# Designing a minibinder against a putative pre-16S rRNA nuclease

The target is a putative pre-16S rRNA nuclease from Pseudomonadota.

Target sequence: MPDNDQATPRTLLAFDFGLRRVGVAVGFPQTGTATPLQTIAWQSYDELWSRIAPLIQEWRPQRLLVGMPNLHSGEKHDLEKPIRRFAAQLEKRFDIATEFVDESYSSRDAEARLREIRRSGRKKKIDKTEIDRLAAALLIEQWMESRPPVSG

Starting binder: SAEESLAAIYKIFAEMQRSRLSRAGLKDLFDRAEEIIDEFAGEDPELADELRGQLHPLYRHKANQ

Predicted complex (target, then binder):
Amino acid sequence: MPDNDQATPRTLLAFDFGLRRVGVAVGFPQTGTATPLQTIAWQSYDELWSRIAPLIQEWRPQRLLVGMPNLHSGEKHDLEKPIRRFAAQLEKRFDIATEFVDESYSSRDAEARLREIRRSGRKKKIDKTEIDRLAAALLIEQWMESRPPVSG
Amino acid sequence: SAEESLAAIYKIFAEMQRSRLSRAGLKDLFDRAEEIIDEFAGEDPELADELRGQLHPLYRHKANQ
């Protein structure tokens, strides 16, 4: 890598956090593309961390992204405190720099994208877990669009 | 050159990420990327290891879909 610095991550993981499910996606900034990975259904935080750890080990991300509703507008959101706790624990537990990304294109945008795909003549029910992990992928796309296109 | 090799590898990664591929098409992309990485691994083994660390989990994920 000609740049090889910590400020330019090669691999990102993103989390669309919810109290019952977390959508996960991976991105490689050099490709400009994100890939939905999975959705973690969880009931306790200990279970959640045990399910995230293998993803960190497999993908070895240098940066973590967490969706935050209303990040720039400042409006209150019921999930703000749980999301801040989740992000703080991610950074503490895995020692990987963690950032918030505004969720302005939310699960509604993910659902709209899935409906467009299904209009191609494929008959597959959309479920909430598909929406969750696509929403995580959209966080990565938004993060990549907000950064300079140069490698440096 | 190393710059050309990196560009080719990331183009392959993007194709693996975006495309709906047959198992044969996916394998072909994986093999092409591995070949390019192997060609410069002696010169820059750390970068080769990093690229394999992206390639292998991506291949496994797409192959299992």
């Amino acid at each position: 890598m000609p740049d090889n610095d910590q400020a330019t991550p090669r691999t990102l993981l993103a989390f669309d956090f919810g109290l019952r499910r977390v959508g996960v996606a991976v991105g490689f900034p050099q490709t400009g593309t994100a890939t939905p990975l999975q959705t973690i259904a969880w009931q306790s935080y200990d279970e959640l961390w045990s399910r995230i750890a293998p993803l960190i080990q497999e993908w070895r991300p240098q940066r973590l992204l967490v969706g935050m509703p209303n990040l720039h507008s400042g409006e209150k959101h019921d999930l703000e405190k749980p999301i801040r706790r989740f992000a703080a624990q991610l950074e503490k537990r895995f020692d990987i720099a963690t950032e918030f990304v505004d969720e302005s294109y939310s699960s509604r945008d993910a659902e709209a994208r899935l409906r467009e795909i299904r209009r191609s003549g494929r008959k597959k029910k959309i479920d909430k877990t598909e929406i969750d992990r696509l929403a995580a992928a959209l966080l990565i796309e938004q993060w990549m669009e907000s950064r300079p296109p140069v490698s440096g | 050159s190393a710059e050309e090799s990196l560009a080719a590898i990331y183009k392959i990664f993007a194709e693996m990420q975006r495309s709906r591929l047959s198992r044969a098409g996916l394998k072909d992309l994986f093999d092409r990327a591995e070949e390019i990485i192997d060609e410069f691994a002696g010169e820059d083994p750390e970068l080769a290891d990093e690229l394999r660390g992206q390639l292998h989990p991506l291949y496994r994920h797409k192959a299992n879909q």

All structures and binding effects described here are computed predictions, not laboratory measurements.

## 1. L47I

The first mutant, L47I, leaves predicted affinity about the same. In helix 3 of the binder, leucine and isoleucine alike only graze target R10, so the shifted branch point probably matters little. Binder L58 loses contact with target F28 at no evident cost. The starting sequence remains the working design.

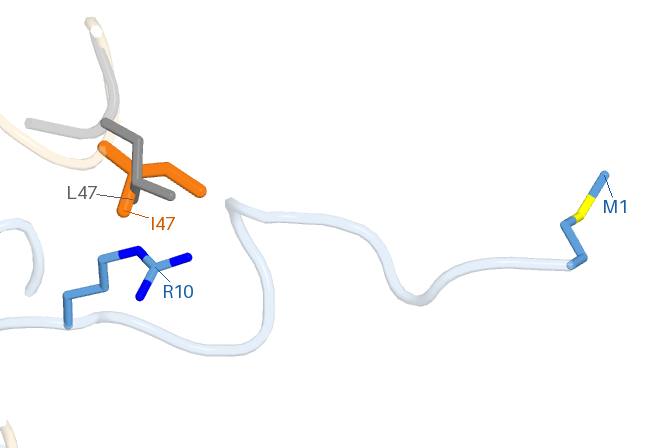
L47I beside target M1 and R10, with the old side chain in gray, the new one in orange and target residues in blue. Each close-up shows one of several predicted models, with close polar atoms joined by dashes; some don't hold up in repeat predictions, and the text doesn't count them.

## 2. A14V

With A14V, the modelled interaction gets much weaker. The alanine in helix 1 rests against target T31, whereas the valine mutant cannot be placed reliably on the target. Two extra methyl groups may be more than this spot can hold, and alanine stays.

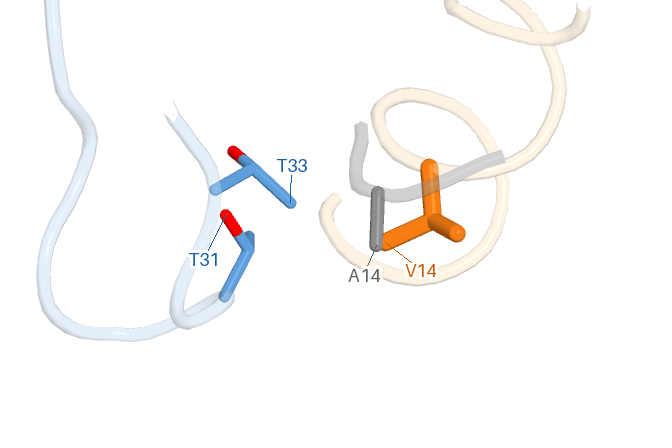
A14V with target T31 and T33.

## 3. L58F

L58F brings a large predicted loss and is dropped. The leucine in helix 3 lies against target F28 and W59. Another aromatic ring might seem a natural partner for them, but the mutant has no dependable docked position, perhaps because phenylalanine is too broad and rigid to fit.

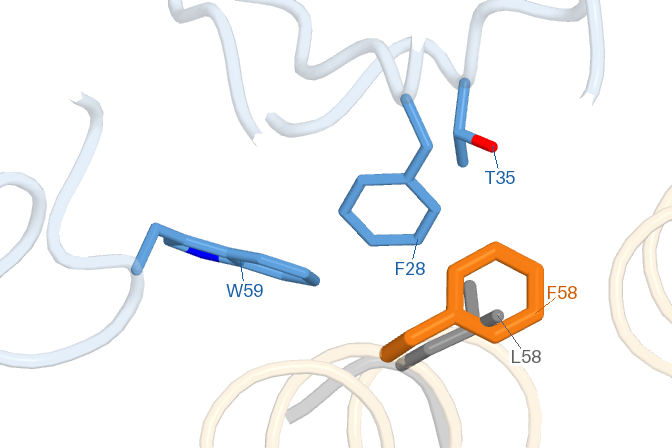
L58F overlaid on the earlier design's pose, with target F28, T35 and W59.

## 4. F13W/A14L

Predicted affinity is far lower for F13W/A14L, so neither substitution is kept. In the working design, F13 of helix 1 brushes target F28 and T31, and A14 sits against that same threonine. With both enlarged, the binder's placement becomes uncertain. Crowding at position 14 would agree with A14V, though the tryptophan could also be responsible.

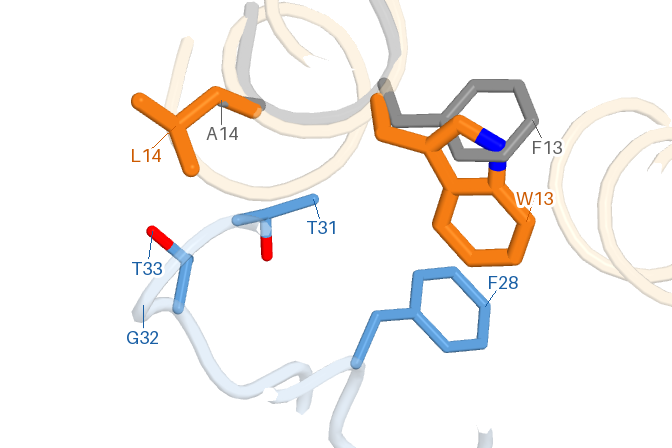
F13W/A14L overlaid on the earlier design's pose, near target F28, T31, G32 and T33.

## 5. Q54L

Q54L is expected to reduce affinity sharply. This helix 3 glutamine leans on target F28 while hydrogen bonding to target T11 and the backbone of R10. Leucine is similar in size but cannot make those bonds, which may be why no convincing complex emerges. Glutamine is retained.

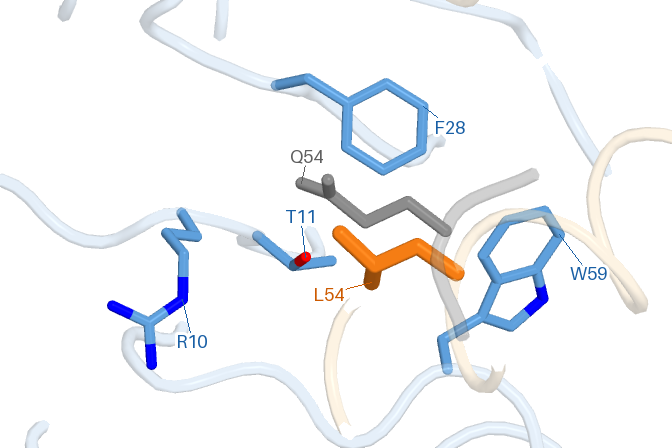
Q54L among target R10, T11, F28 and W59.

## 6. P57V

A large predicted loss follows P57V, which is discarded. The proline in helix 3 nestles against target E58 and W59, and with valine the model finds no trustworthy arrangement. Valine branches right beside the backbone, a shape that may fit poorly so close to the target.

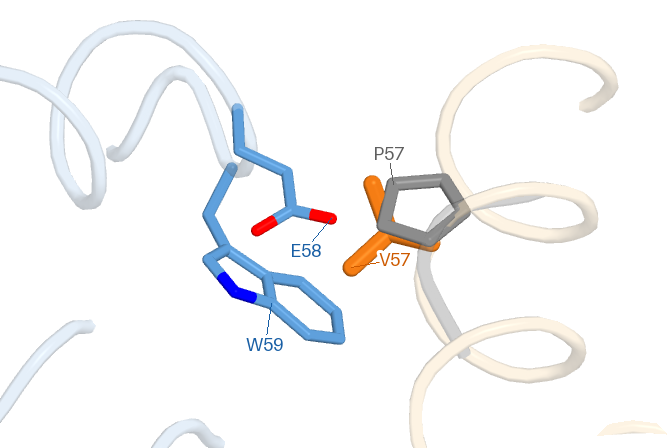
P57V overlaid on the earlier design's pose, with target E58 and W59.

## 7. P57A/N64R

The modelled interaction gets stronger with P57A/N64R, which becomes the working design. Alanine keeps proline's contacts with target E58 and W59. Near the end of helix 3, position 64 has no consistent partner here as either asparagine or arginine.

Elsewhere, binder L47 settles against target R10 and binder E50 gains a hydrogen bond to target Q62. Binder Q54 loses its bond to the target R10 backbone, and binder L58 leaves target F28. Alanine plausibly suits a helix better than proline while avoiding valine's bulk, but this mutant alone cannot divide the credit between its substitutions.

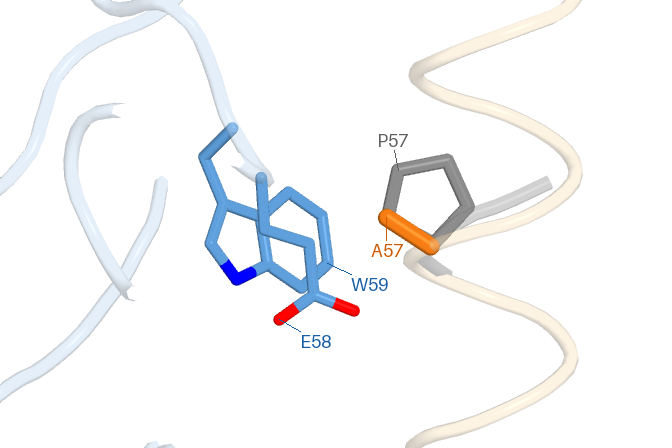
P57A next to target E58 and W59.

## 8. G53H

G53H gives a predicted gain and joins the working design. Glycine at this helix 3 position makes no lasting contact. Histidine lies against target R60 and hydrogen bonds both to it and to the backbone of target E58, while binder H61 picks up contact with target W59. The benefit likely comes from a ring that offers both a flat surface and polar nitrogens. Replacing flexible glycine may also steady the helix.

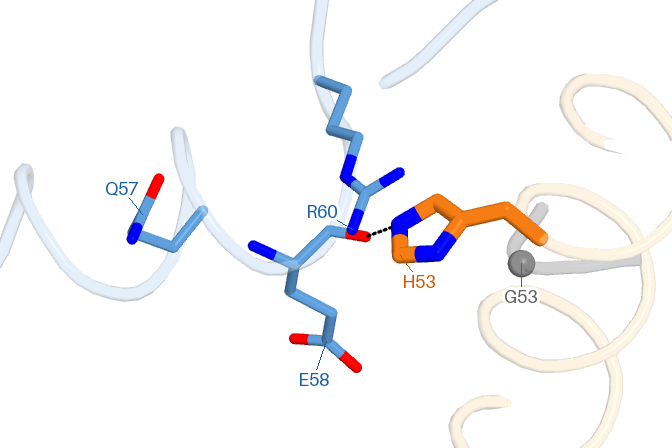
G53H with target Q57, E58 and R60.

## 9. Y10W/E50V

For Y10W/E50V, predicted affinity is much lower, and the pair is set aside. The tyrosine in helix 1 touches target Q30 and T31, but tryptophan keeps only Q30. In helix 3, the glutamate's salt bridge to target R10 and hydrogen bond to target Q62 give way to a glancing valine contact with R10. Losing the charge pair is a plausible cause, although the two effects cannot be separated.

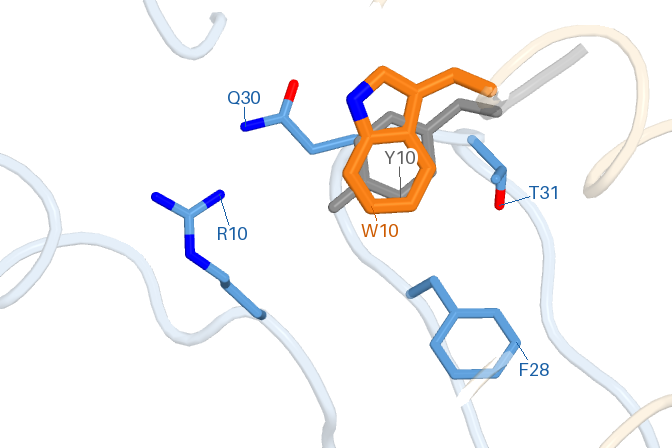
Y10W near target R10, F28, Q30 and T31.

## 10. Q17M

Q17M makes little difference to predicted affinity. The helix 1 glutamine contacts target F28 and T33, with hydrogen bonds to T31, T35 and the T33 backbone. Methionine gives up those bonds but stretches along target F28, T33, A34 and T35. The broader packing seems to compensate, and the working design keeps glutamine.

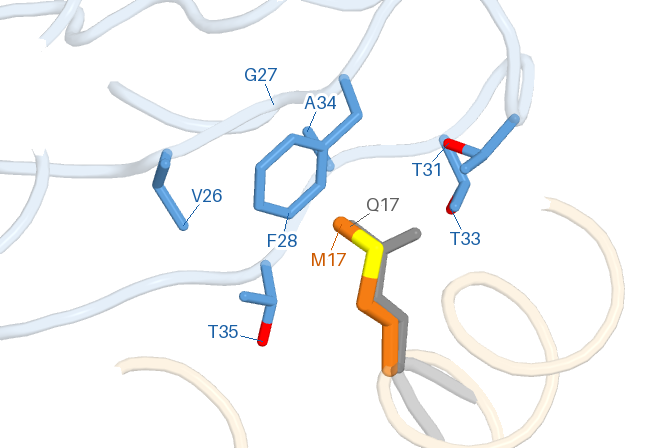
Q17M alongside target residues including F28, T31, T33, A34 and T35.

## 11. L29A

The modelled interaction is essentially unchanged by L29A, which is not adopted. Neither side chain at this helix 2 position engages the target consistently, so trimming it apparently leaves the interface undisturbed.

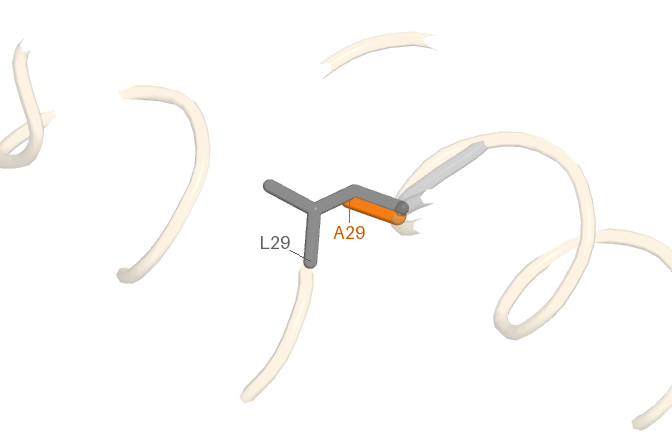
L29A, with no target residue near enough to draw.

## 12. E3V

E3V is expected to reduce affinity greatly, so glutamate stays. The position lies near the start of helix 1, and neither residue holds a contact with the target. The contacts do not explain this result.

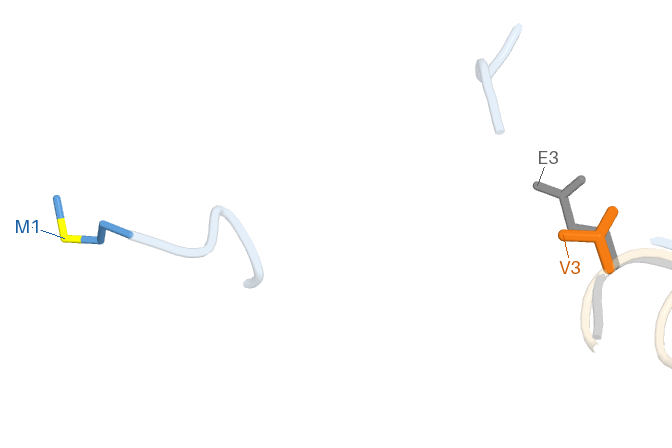
E3V with target M1.

## 13. Y10E

Y10E produces a large predicted loss and is rejected. Tyrosine spans target Q30 and T31, while glutamate meets only T31. The effects spread along helix 1: binder A14 loses target T31, and binder Q17 loses both its contact with target F28 and its bond to T31.

New contacts appear, linking binder Q17 and Q54 to the backbones of target A34 and R10 respectively, and binder L58 to target T35. They evidently do not compensate, suggesting that the tyrosine ring helps seat helix 1.

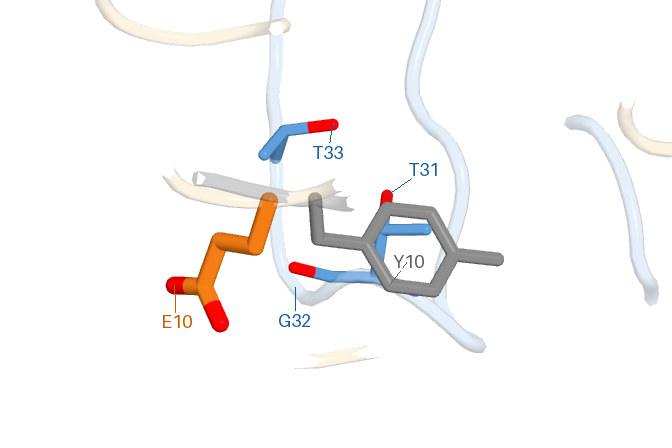
Y10E with the old binder overlaid on the new pose, near target T31, G32 and T33.

## 14. A57P

Restoring proline with A57P makes the modelled interaction weaker. In the current working design, alanine touches target W59, and proline adds target E58. Binder Q54 also regains its bond to the target R10 backbone. However, binder H53 loses its bond to the target E58 backbone, and binder H61 parts from target W59.

Because binder R64 is unchanged, this comparison shows that alanine contributes in its own right, and it is kept. Proline lacks a backbone NH and may bend helix 3 enough to displace both histidines.

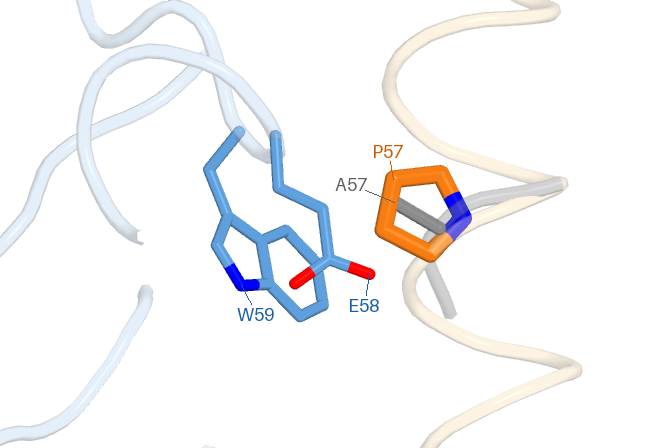
A57P beside target E58 and W59.

## 15. Q17N

Predicted affinity falls steeply with Q17N, and glutamine remains. Asparagine still touches target T33 and hydrogen bonds to T33 and T35, but it misses F28, T31 and the T33 backbone. Binder A14 also loses target T31. Since methionine is tolerated and the shorter amide is not, reach appears to matter more here than polarity.

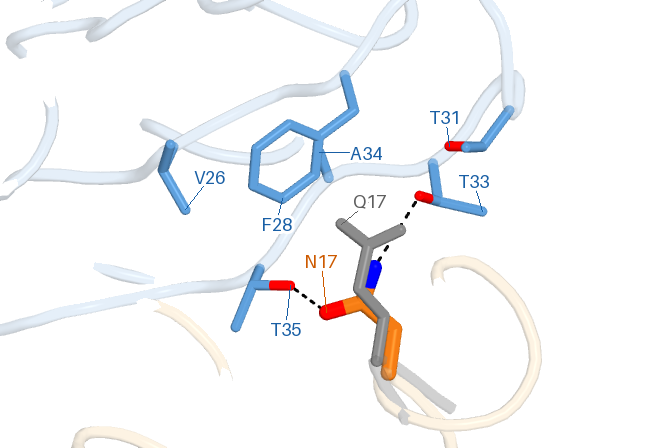
Q17N among target V26, F28, T31, T33, A34 and T35.

## 16. E3A/A14V

E3A/A14V makes the modelled interaction far weaker and is not carried forward. Position 3 has no regular target partner before or after. Valine at 14 still meets target T31, but binder F13 loses target F28, and binder Q17 trades its bonds to target T31 and the T33 backbone for one to the T33 side chain. Valine may be nudging helix 1 out of place, though a contribution from E3A cannot be excluded.

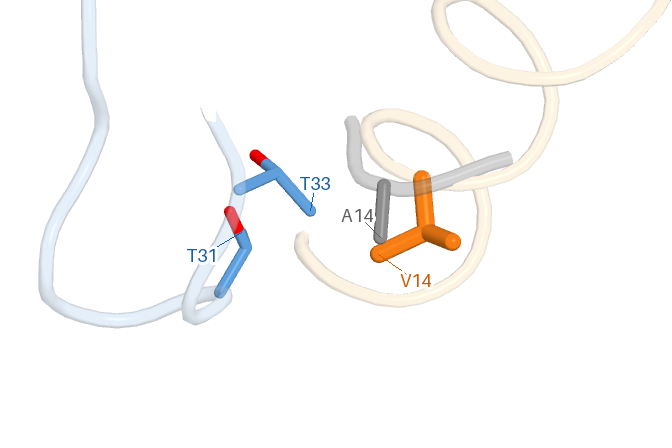
The A14V substitution of E3A/A14V, with target T31 and T33.

## What this target wants from a binder

The best design carries G53H/P57A/N64R, and its predicted affinity is far higher than that of the starting binder.

Final sequence: SAEESLAAIYKIFAEMQRSRLSRAGLKDLFDRAEEIIDEFAGEDPELADELRHQLHALYRHKARQ

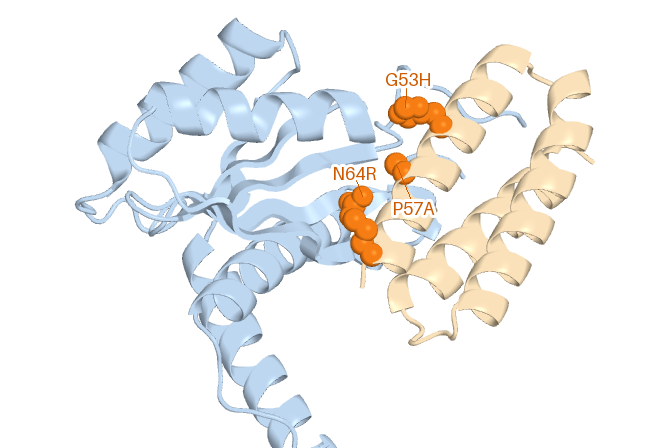
The final complex, with the target in pale blue, the binder in pale orange and side chains that differ from the start as orange spheres.

The interface is predicted with confidence and rests on helices 1 and 3. Helix 1 meets the target stretch from F28 to T35. Here the predictions favor tyrosine at binder position 10, a small alanine at 14, and a long side chain at 17, either glutamine or methionine. Binder F13 adds contact with target F28, and binder R18, never varied, hydrogen bonds to target T33 and the T31 backbone.

On helix 3, the predictions favor histidine at 53 for target E58 and R60, and polar glutamine at 54, which ends up against target T11 and F28 with a bond to the W59 backbone. Alanine at 57 and leucine at 58 join binder H61 around target W59. In the final model, binder E50 and R64 form salt bridges with target R10 and E58 respectively, although neither position is tested alone.

The predictions disfavor extra bulk at 14, phenylalanine at 58, valine or proline at 57, leucine at 54, glutamate at 10 and a shortened side chain at 17. They also favor keeping binder E3, even though no target contact accounts for that preference.